# A minibinder on the helical face of a SycD/LcrH chaperone

The surface covered by the binder was a broad, largely hydrophobic face of a bacterial type III secretion chaperone of the SycD/LcrH family, built mostly from helices and edged with charged side chains. The binder, a 70-residue helical protein, lay against it with helices 1, 3 and 4. All structures and binding effects described here were inferred by computation, and none was observed in an experiment.

Target sequence: MESANLDLEENKEIASKFERALGMGATLAELHGITPDTLEGVYAYAYNFYEKGRLDEAELFFKFLCIYDFQNYNYLKGYAAVCQLKKDYQKAFDMYHICLMLSPDNDFSLVYYMGQCQMGLKNTKMATELFNTVVTYSQNEKIKEMATAYLELLTANTEEEVQTE

Starting binder: DLKEEIIEIVALFNEGSEESLEKAIEIISEIIKNSNLSKKERKFYKALRLAFRFLAEDRDLFKKIIKKYR

Structure prediction before any mutation:
Amino acid sequence: MESANLDLEENKEIASKFERALGMGATLAELHGITPDTLEGVYAYAYNFYEKGRLDEAELFFKFLCIYDFQNYNYLKGYAAVCQLKKDYQKAFDMYHICLMLSPDNDFSLVYYMGQCQMGLKNTKMATELFNTVVTYSQNEKIKEMATAYLELLTANTEEEVQTE
Amino acid sequence: DLKEEIIEIVALFNEGSEESLEKAIEIISEIIKNSNLSKKERKFYKALRLAFRFLAEDRDLFKKIIKKYR
């Protein structure tokens, strides 16, 4: 009985610590004593692997960051970018979508990358919807221009198909 | 009560087996589905659930990264 009560008290203390950190950017790194300096080091490796095109290694290092600093959506954005470069478009799309839901603002670069993933999946209907969303709502003229280029390509293909009927 | 669920989630995290992590994911999913969460709280639990899914996929990831980092 004392052993069971002791385990309960330890878990309550850990949970109370976790709960207190909810509004302060709690991480699983803190629960395991992984320091911010260690996370910075892992990020440097992840980015270096990404730049060098060592995508399997970049993926592992970004996944570590996403686990242990799970509220930092920029790590998830990096993970999704690696998946996209590996042409794992469904996984990349799913990760960008979660990243969008976690971001503090509507980051329409994520919607643009989701559109690119749908192009890779050959889902041109959804790609069109996503690029239209970027053009309609983004305040970033450069990404709107890039999305417009995709929409022009998609529209040209649709007009060609109708005319060959 | 979320305090009881959080206590259980932390215990399951510390156990670290595939079965424990999958159970934690189920609990987090029920919190997201059935609880009256603020926008900030919903983001927290969705992010936490993804972290647990990644951990369940590769339980040796910590060792792989720390070994290679050092």

Each step applied one or more swaps to the best design so far and was compared with it. Swaps always refer to binder residues.

## Helix 3 and an outlying loop

The first step, E57H, was predicted to diminish binding sharply. In helix 3, the binder's E57 had formed a salt bridge with target K63, and with histidine in its place no reliable complex emerged. Histidine is mostly uncharged at neutral pH, so losing the charge pairing is a plausible cause.

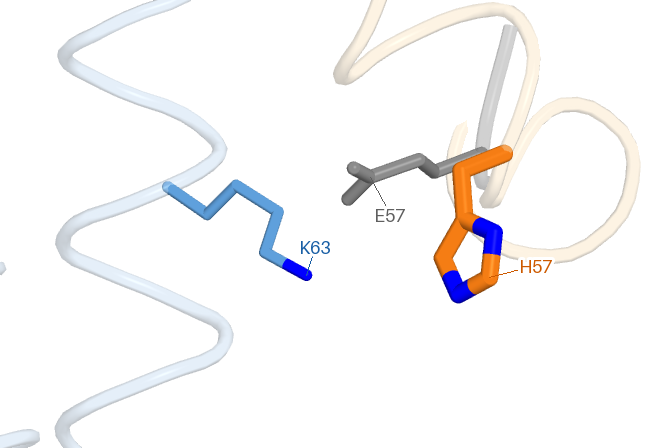
E57H beside target K63, with the old side chain in gray, the new one in orange and the target's residue in blue. Dashes in these pictures mark polar contacts in a single prediction; the text goes by what most predictions agree on, which may be fewer bonds.

In the second step, G16N came out ahead in the prediction and was retained. Neither glycine nor asparagine at this loop position made lasting contact with the target. Elsewhere, the binder's L48 lost touch with target F18, so the contacts did not explain the gain.

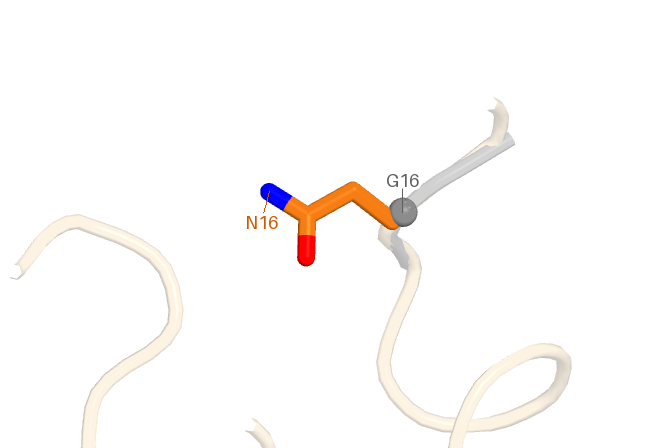
G16N, with no target residue near enough to be drawn.

The third step paired L48S with L55G and was computed to be highly unfavorable. In helix 3, L48 had rested on target L28 and F70, and L55 on target I67; the variant could not be placed on the target with confidence. Both swaps removed hydrophobic bulk, and glycine also tends to destabilize helices, so either could have been responsible.

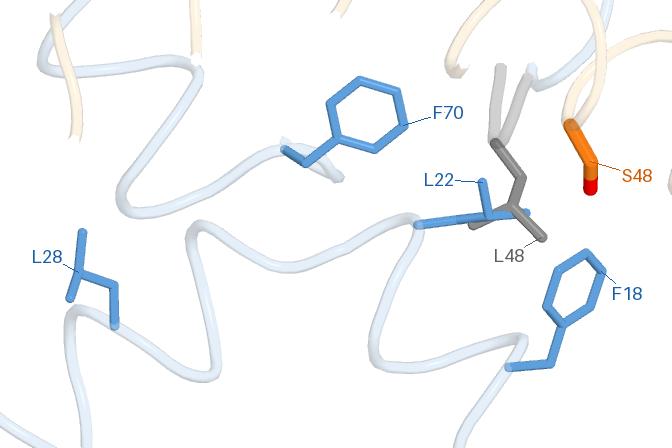
L48S among target F18, L22, L28 and F70.

## Helices 3 and 4 on the hydrophobic face

With D1N, I6L and I65L, the fourth step gave a design expected to be a much weaker binder. Position 1 stayed clear of the target. In helix 1, L6 lost the contacts isoleucine had made with target F18, E19 and L22. In helix 4, L65 kept target L60 and F64 but no longer reached V42 or F61. Leucine matches isoleucine in size but branches farther from the backbone, which may have spoiled the fit at either site.

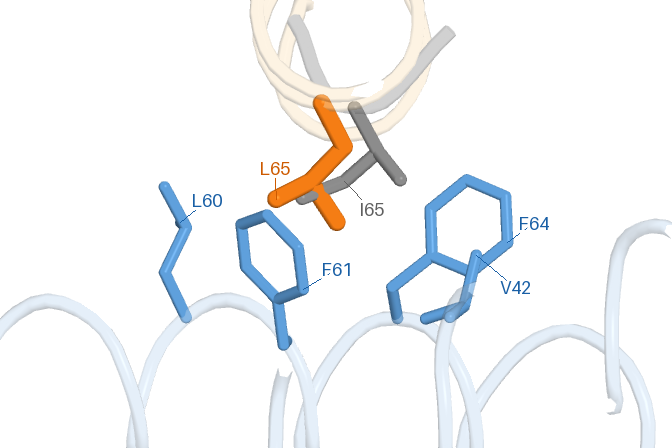
I65L with target V42, L60, F61 and F64.

F54W, the fifth step, was expected to reduce affinity greatly. Tryptophan met the same target residues as phenylalanine: K63, C66, I67, L76, Y79 and M95. Its helix 3 neighbors K46 and L50, however, parted from target M101 and L76, and binder V10 left target F18. The larger ring may have propped the binder away from the surface.

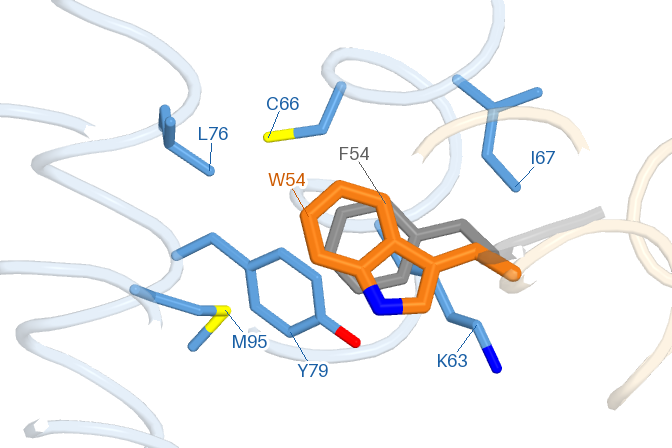
F54W amid target K63, C66, I67, L76, Y79 and M95.

The sixth step, L48Y, came out far behind in the prediction. Leucine had fitted against target L28 and F70, whereas tyrosine yielded no dependable binding arrangement. Together with the earlier serine variant, this suggested a snug nonpolar site, poorly suited to a bulky ring bearing a hydroxyl.

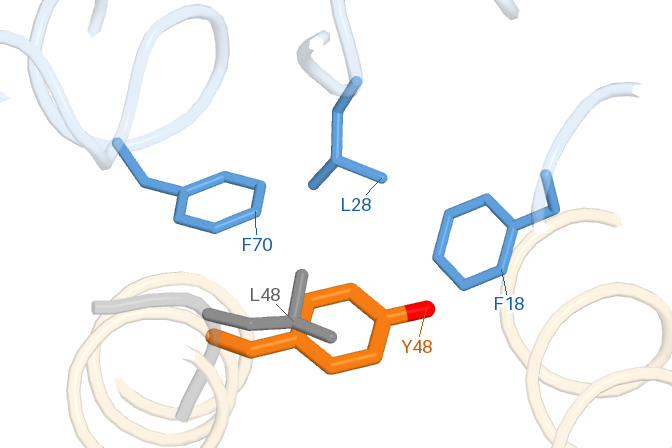
L48Y next to target F18, L28 and F70.

The seventh step combined L50M and I65V, was predicted to boost binding, and supplied the new best design so far. The flexible M50 kept target L76 and I98, exchanging M95 for F70. Although smaller, V65 preserved isoleucine's contacts with target V42, L60, F61 and F64, perhaps because both side chains branch at the β-carbon. Nearby, binder L61 reached target I67 and binder K64 reached target L60, while a little packing was lost elsewhere. Neither swap could be credited separately.

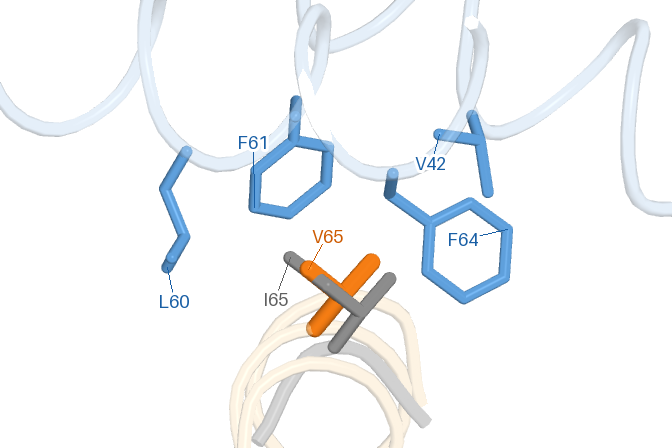
I65V against target V42, L60, F61 and F64.

In the eighth step, K46I, F54L and L61I were together computed to be favorable, and all were carried forward. I46 offered a wholly nonpolar side chain to target M101, which lysine had also touched. L54 retained target K63, I67 and Y79 while giving up C66 and M95, and I61 kept leucine's partners, target L60, K63, F64 and I67. Meanwhile, binder M50 picked up target M95, and binder E57 gained a salt bridge to target K91. A smaller residue at 54 may have let helix 3 settle, though its contribution was not isolated.

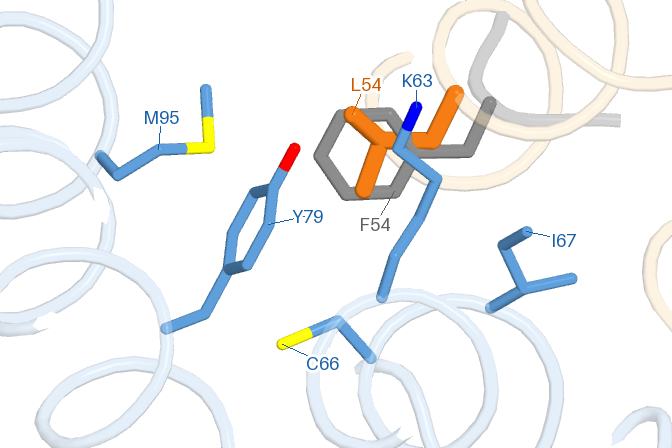
F54L with target K63, C66, I67, Y79 and M95.

## Helix 1 and the margins of the interface

The ninth step, comprising I7F, D58Y and Y69W, was predicted to diminish binding substantially. In helix 1, F7 lay on target N11 and A15 instead of F18. The loop residue Y58 leaned on target K63, where aspartate had only grazed L60. Near the end of helix 4, W69 lost tyrosine's seat on target G41, V42 and Y45, and binder I61 withdrew from target L60 and K63. The added bulk apparently shifted the binder, but no single ring could be blamed.

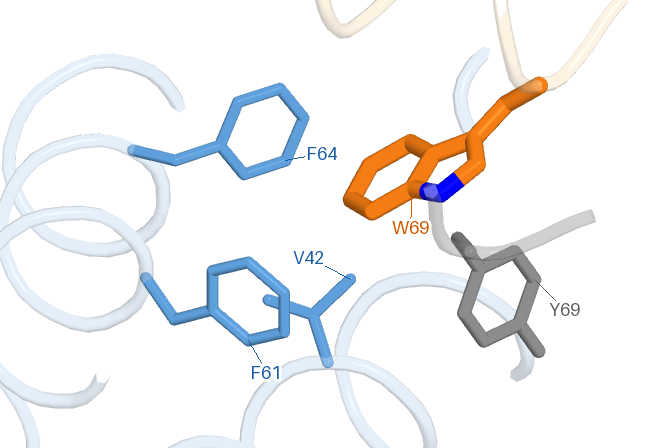
Y69W with target V42, F61 and F64, the old binder laid onto the new pose.

I6V, F44T and F62E, the tenth step, left predicted binding about the same and were not kept. V6 stayed on target F18, trading L22 for A15 and E19. In helix 3, T44 lost target G23 and F70 but kept L22 and hydrogen-bonded to Q71. In helix 4, E62 maintained phenylalanine's contacts with target H32, I34, F64 and Y68, adding hydrogen bonds to H32 and Y68. These polar interactions may have offset the lost aromatic surface and a broken salt bridge between binder K68 and target E57.

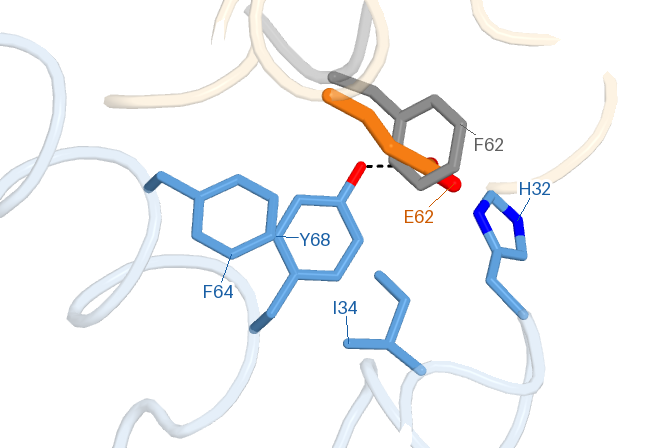
F62E among target H32, I34, F64 and Y68.

The eleventh step introduced I7A, F44M and D58N, was computed to be roughly neutral, and was set aside. A7 gave up target F18 and merely brushed A15, while M44 covered target L22, F70 and Q71 much as phenylalanine had. N58, like aspartate, hardly engaged the target. These original side chains therefore seemed replaceable.

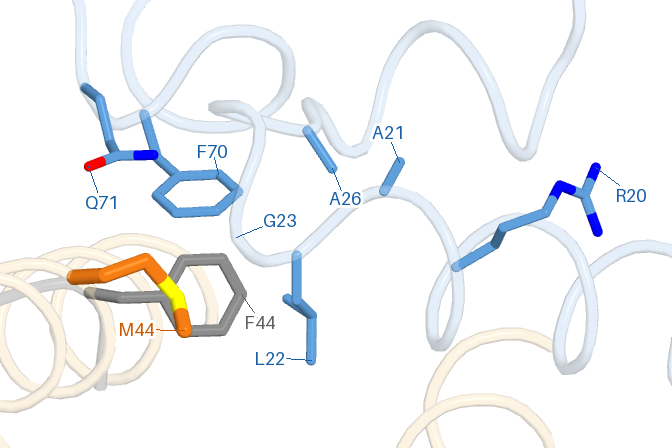
F44M near target L22, G23, F70 and Q71.

M50W, I61D and Y69S made the twelfth design an expected weaker binder. W50 kept target M95 and I98 but moved from F70 and L76 toward D94. D61 abandoned isoleucine's largely hydrophobic site, where burying a carboxylate would be costly, and S69 touched only target V42, losing G41 and Y45. A new salt bridge from binder D58 to target K63 evidently did not compensate for the combined changes.

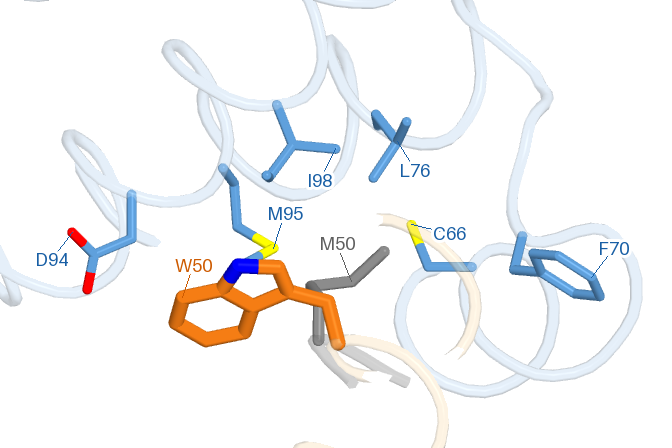
M50W with target F70, L76, D94, M95 and I98.

The thirteenth step, F62E alone, came out about level in the prediction and was not adopted. Glutamate again kept the ring's partners and hydrogen-bonded to target H32 and Y68, while binder K3 and N14 made new polar contacts with target E19 and H32, respectively. The site appeared to accept either a ring or an acid, probably because histidine and tyrosine offer both flat surfaces and hydrogen-bond donors.

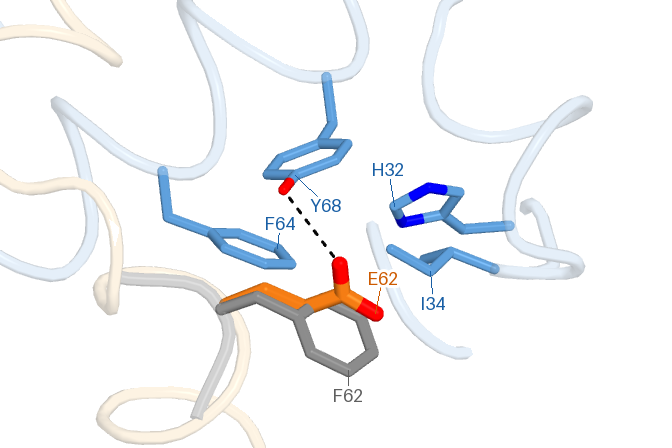
F62E alone, beside target H32, I34, F64 and Y68.

For the fourteenth step, I6T, V10I and F44A, little change in affinity was expected, and the best design so far stood. T6 moved from target F18 and L22 to A15 and E19, while I10 extended from target L31 to I14, A15 and F18. A44 retained only target L22. The added reach at position 10 may have balanced the losses, or those contacts may have mattered little.

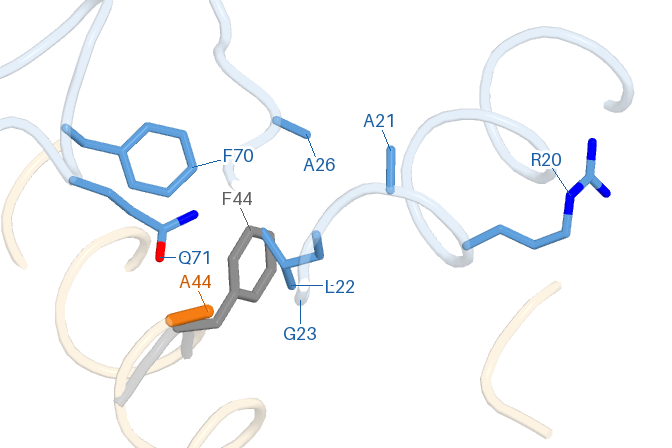
F44A near target L22, G23, F70 and Q71.

## Helix 4 around binder position 61

I61F, the fifteenth step, was computed to be strongly unfavorable. Phenylalanine touched the same target residues as isoleucine, L60, K63, F64 and I67, but binder F62 lost target H32 and I34, and binder V65 lost target V42. The ring was probably too large for helix 4 to stay seated.

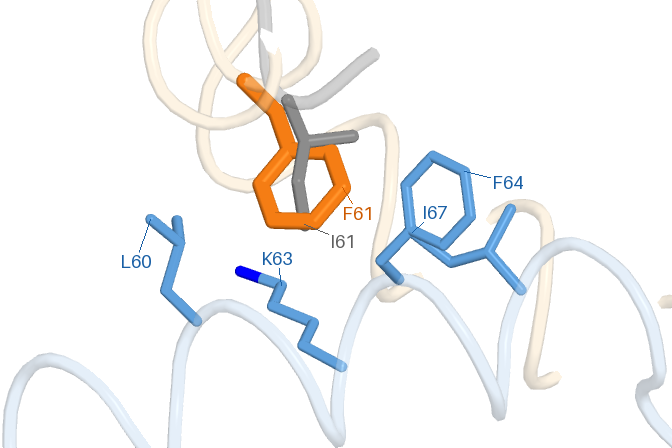
I61F against target L60, K63, F64 and I67.

The sixteenth step, D58E with I61E, was expected to reduce affinity markedly. The longer E58 formed a salt bridge with target K63, but E61 made none of isoleucine's contacts, and binder F62 again left target H32 and I34. The resemblance to the aspartate variant pointed to the charge at 61, although neither acid was tried alone.

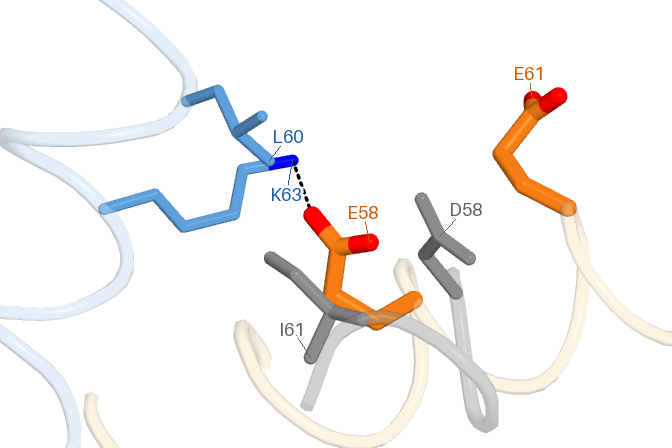
I61E and D58E with target L60 and K63, the old binder laid onto the new pose.

## What the target asks of a binder

The best design overall came from the eighth step and carried G16N, K46I, L50M, F54L, L61I and I65V. It was expected to be a much stronger binder than the starting design, and its interface was modelled with confidence.

Final binder: DLKEEIIEIVALFNENSEESLEKAIEIISEIIKNSNLSKKERKFYIALRMAFRLLAEDRDIFKKVIKKYR

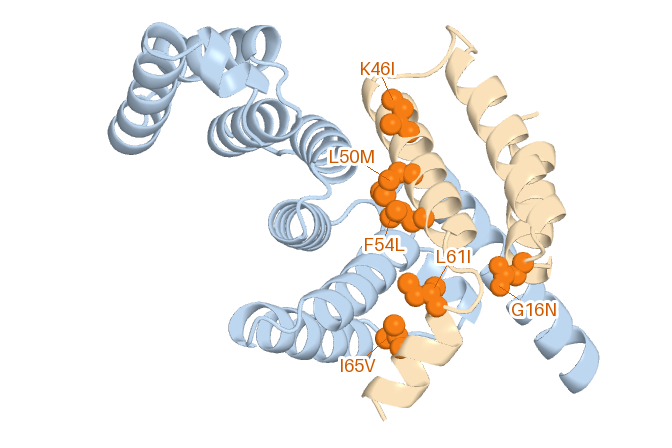
The whole final complex, with the target in pale blue, the binder in pale orange and side chains that differ from the start as orange spheres.

The predictions favored medium-sized hydrophobic side chains along helices 3 and 4: leucine at binder positions 48, 54 and 55, methionine at 50, isoleucine at 61 and a β-branched residue at 65. These covered the target's nonpolar face around L28, L60, F64, I67 and F70. Binder E57 appeared important opposite target K63, and Y69 seemed worth keeping against target Y45, although several of these preferences rested on combined swaps.

Binder positions 6, 7 and 44 accepted smaller residues in some combinations, and 62 took phenylalanine or glutamate about equally well. The predictions argued against tyrosine at 48, tryptophan at 54, phenylalanine or an acid at 61, histidine at 57, and cutting back both leucines at 48 and 55. Throughout the core, they favored a close fit over added bulk.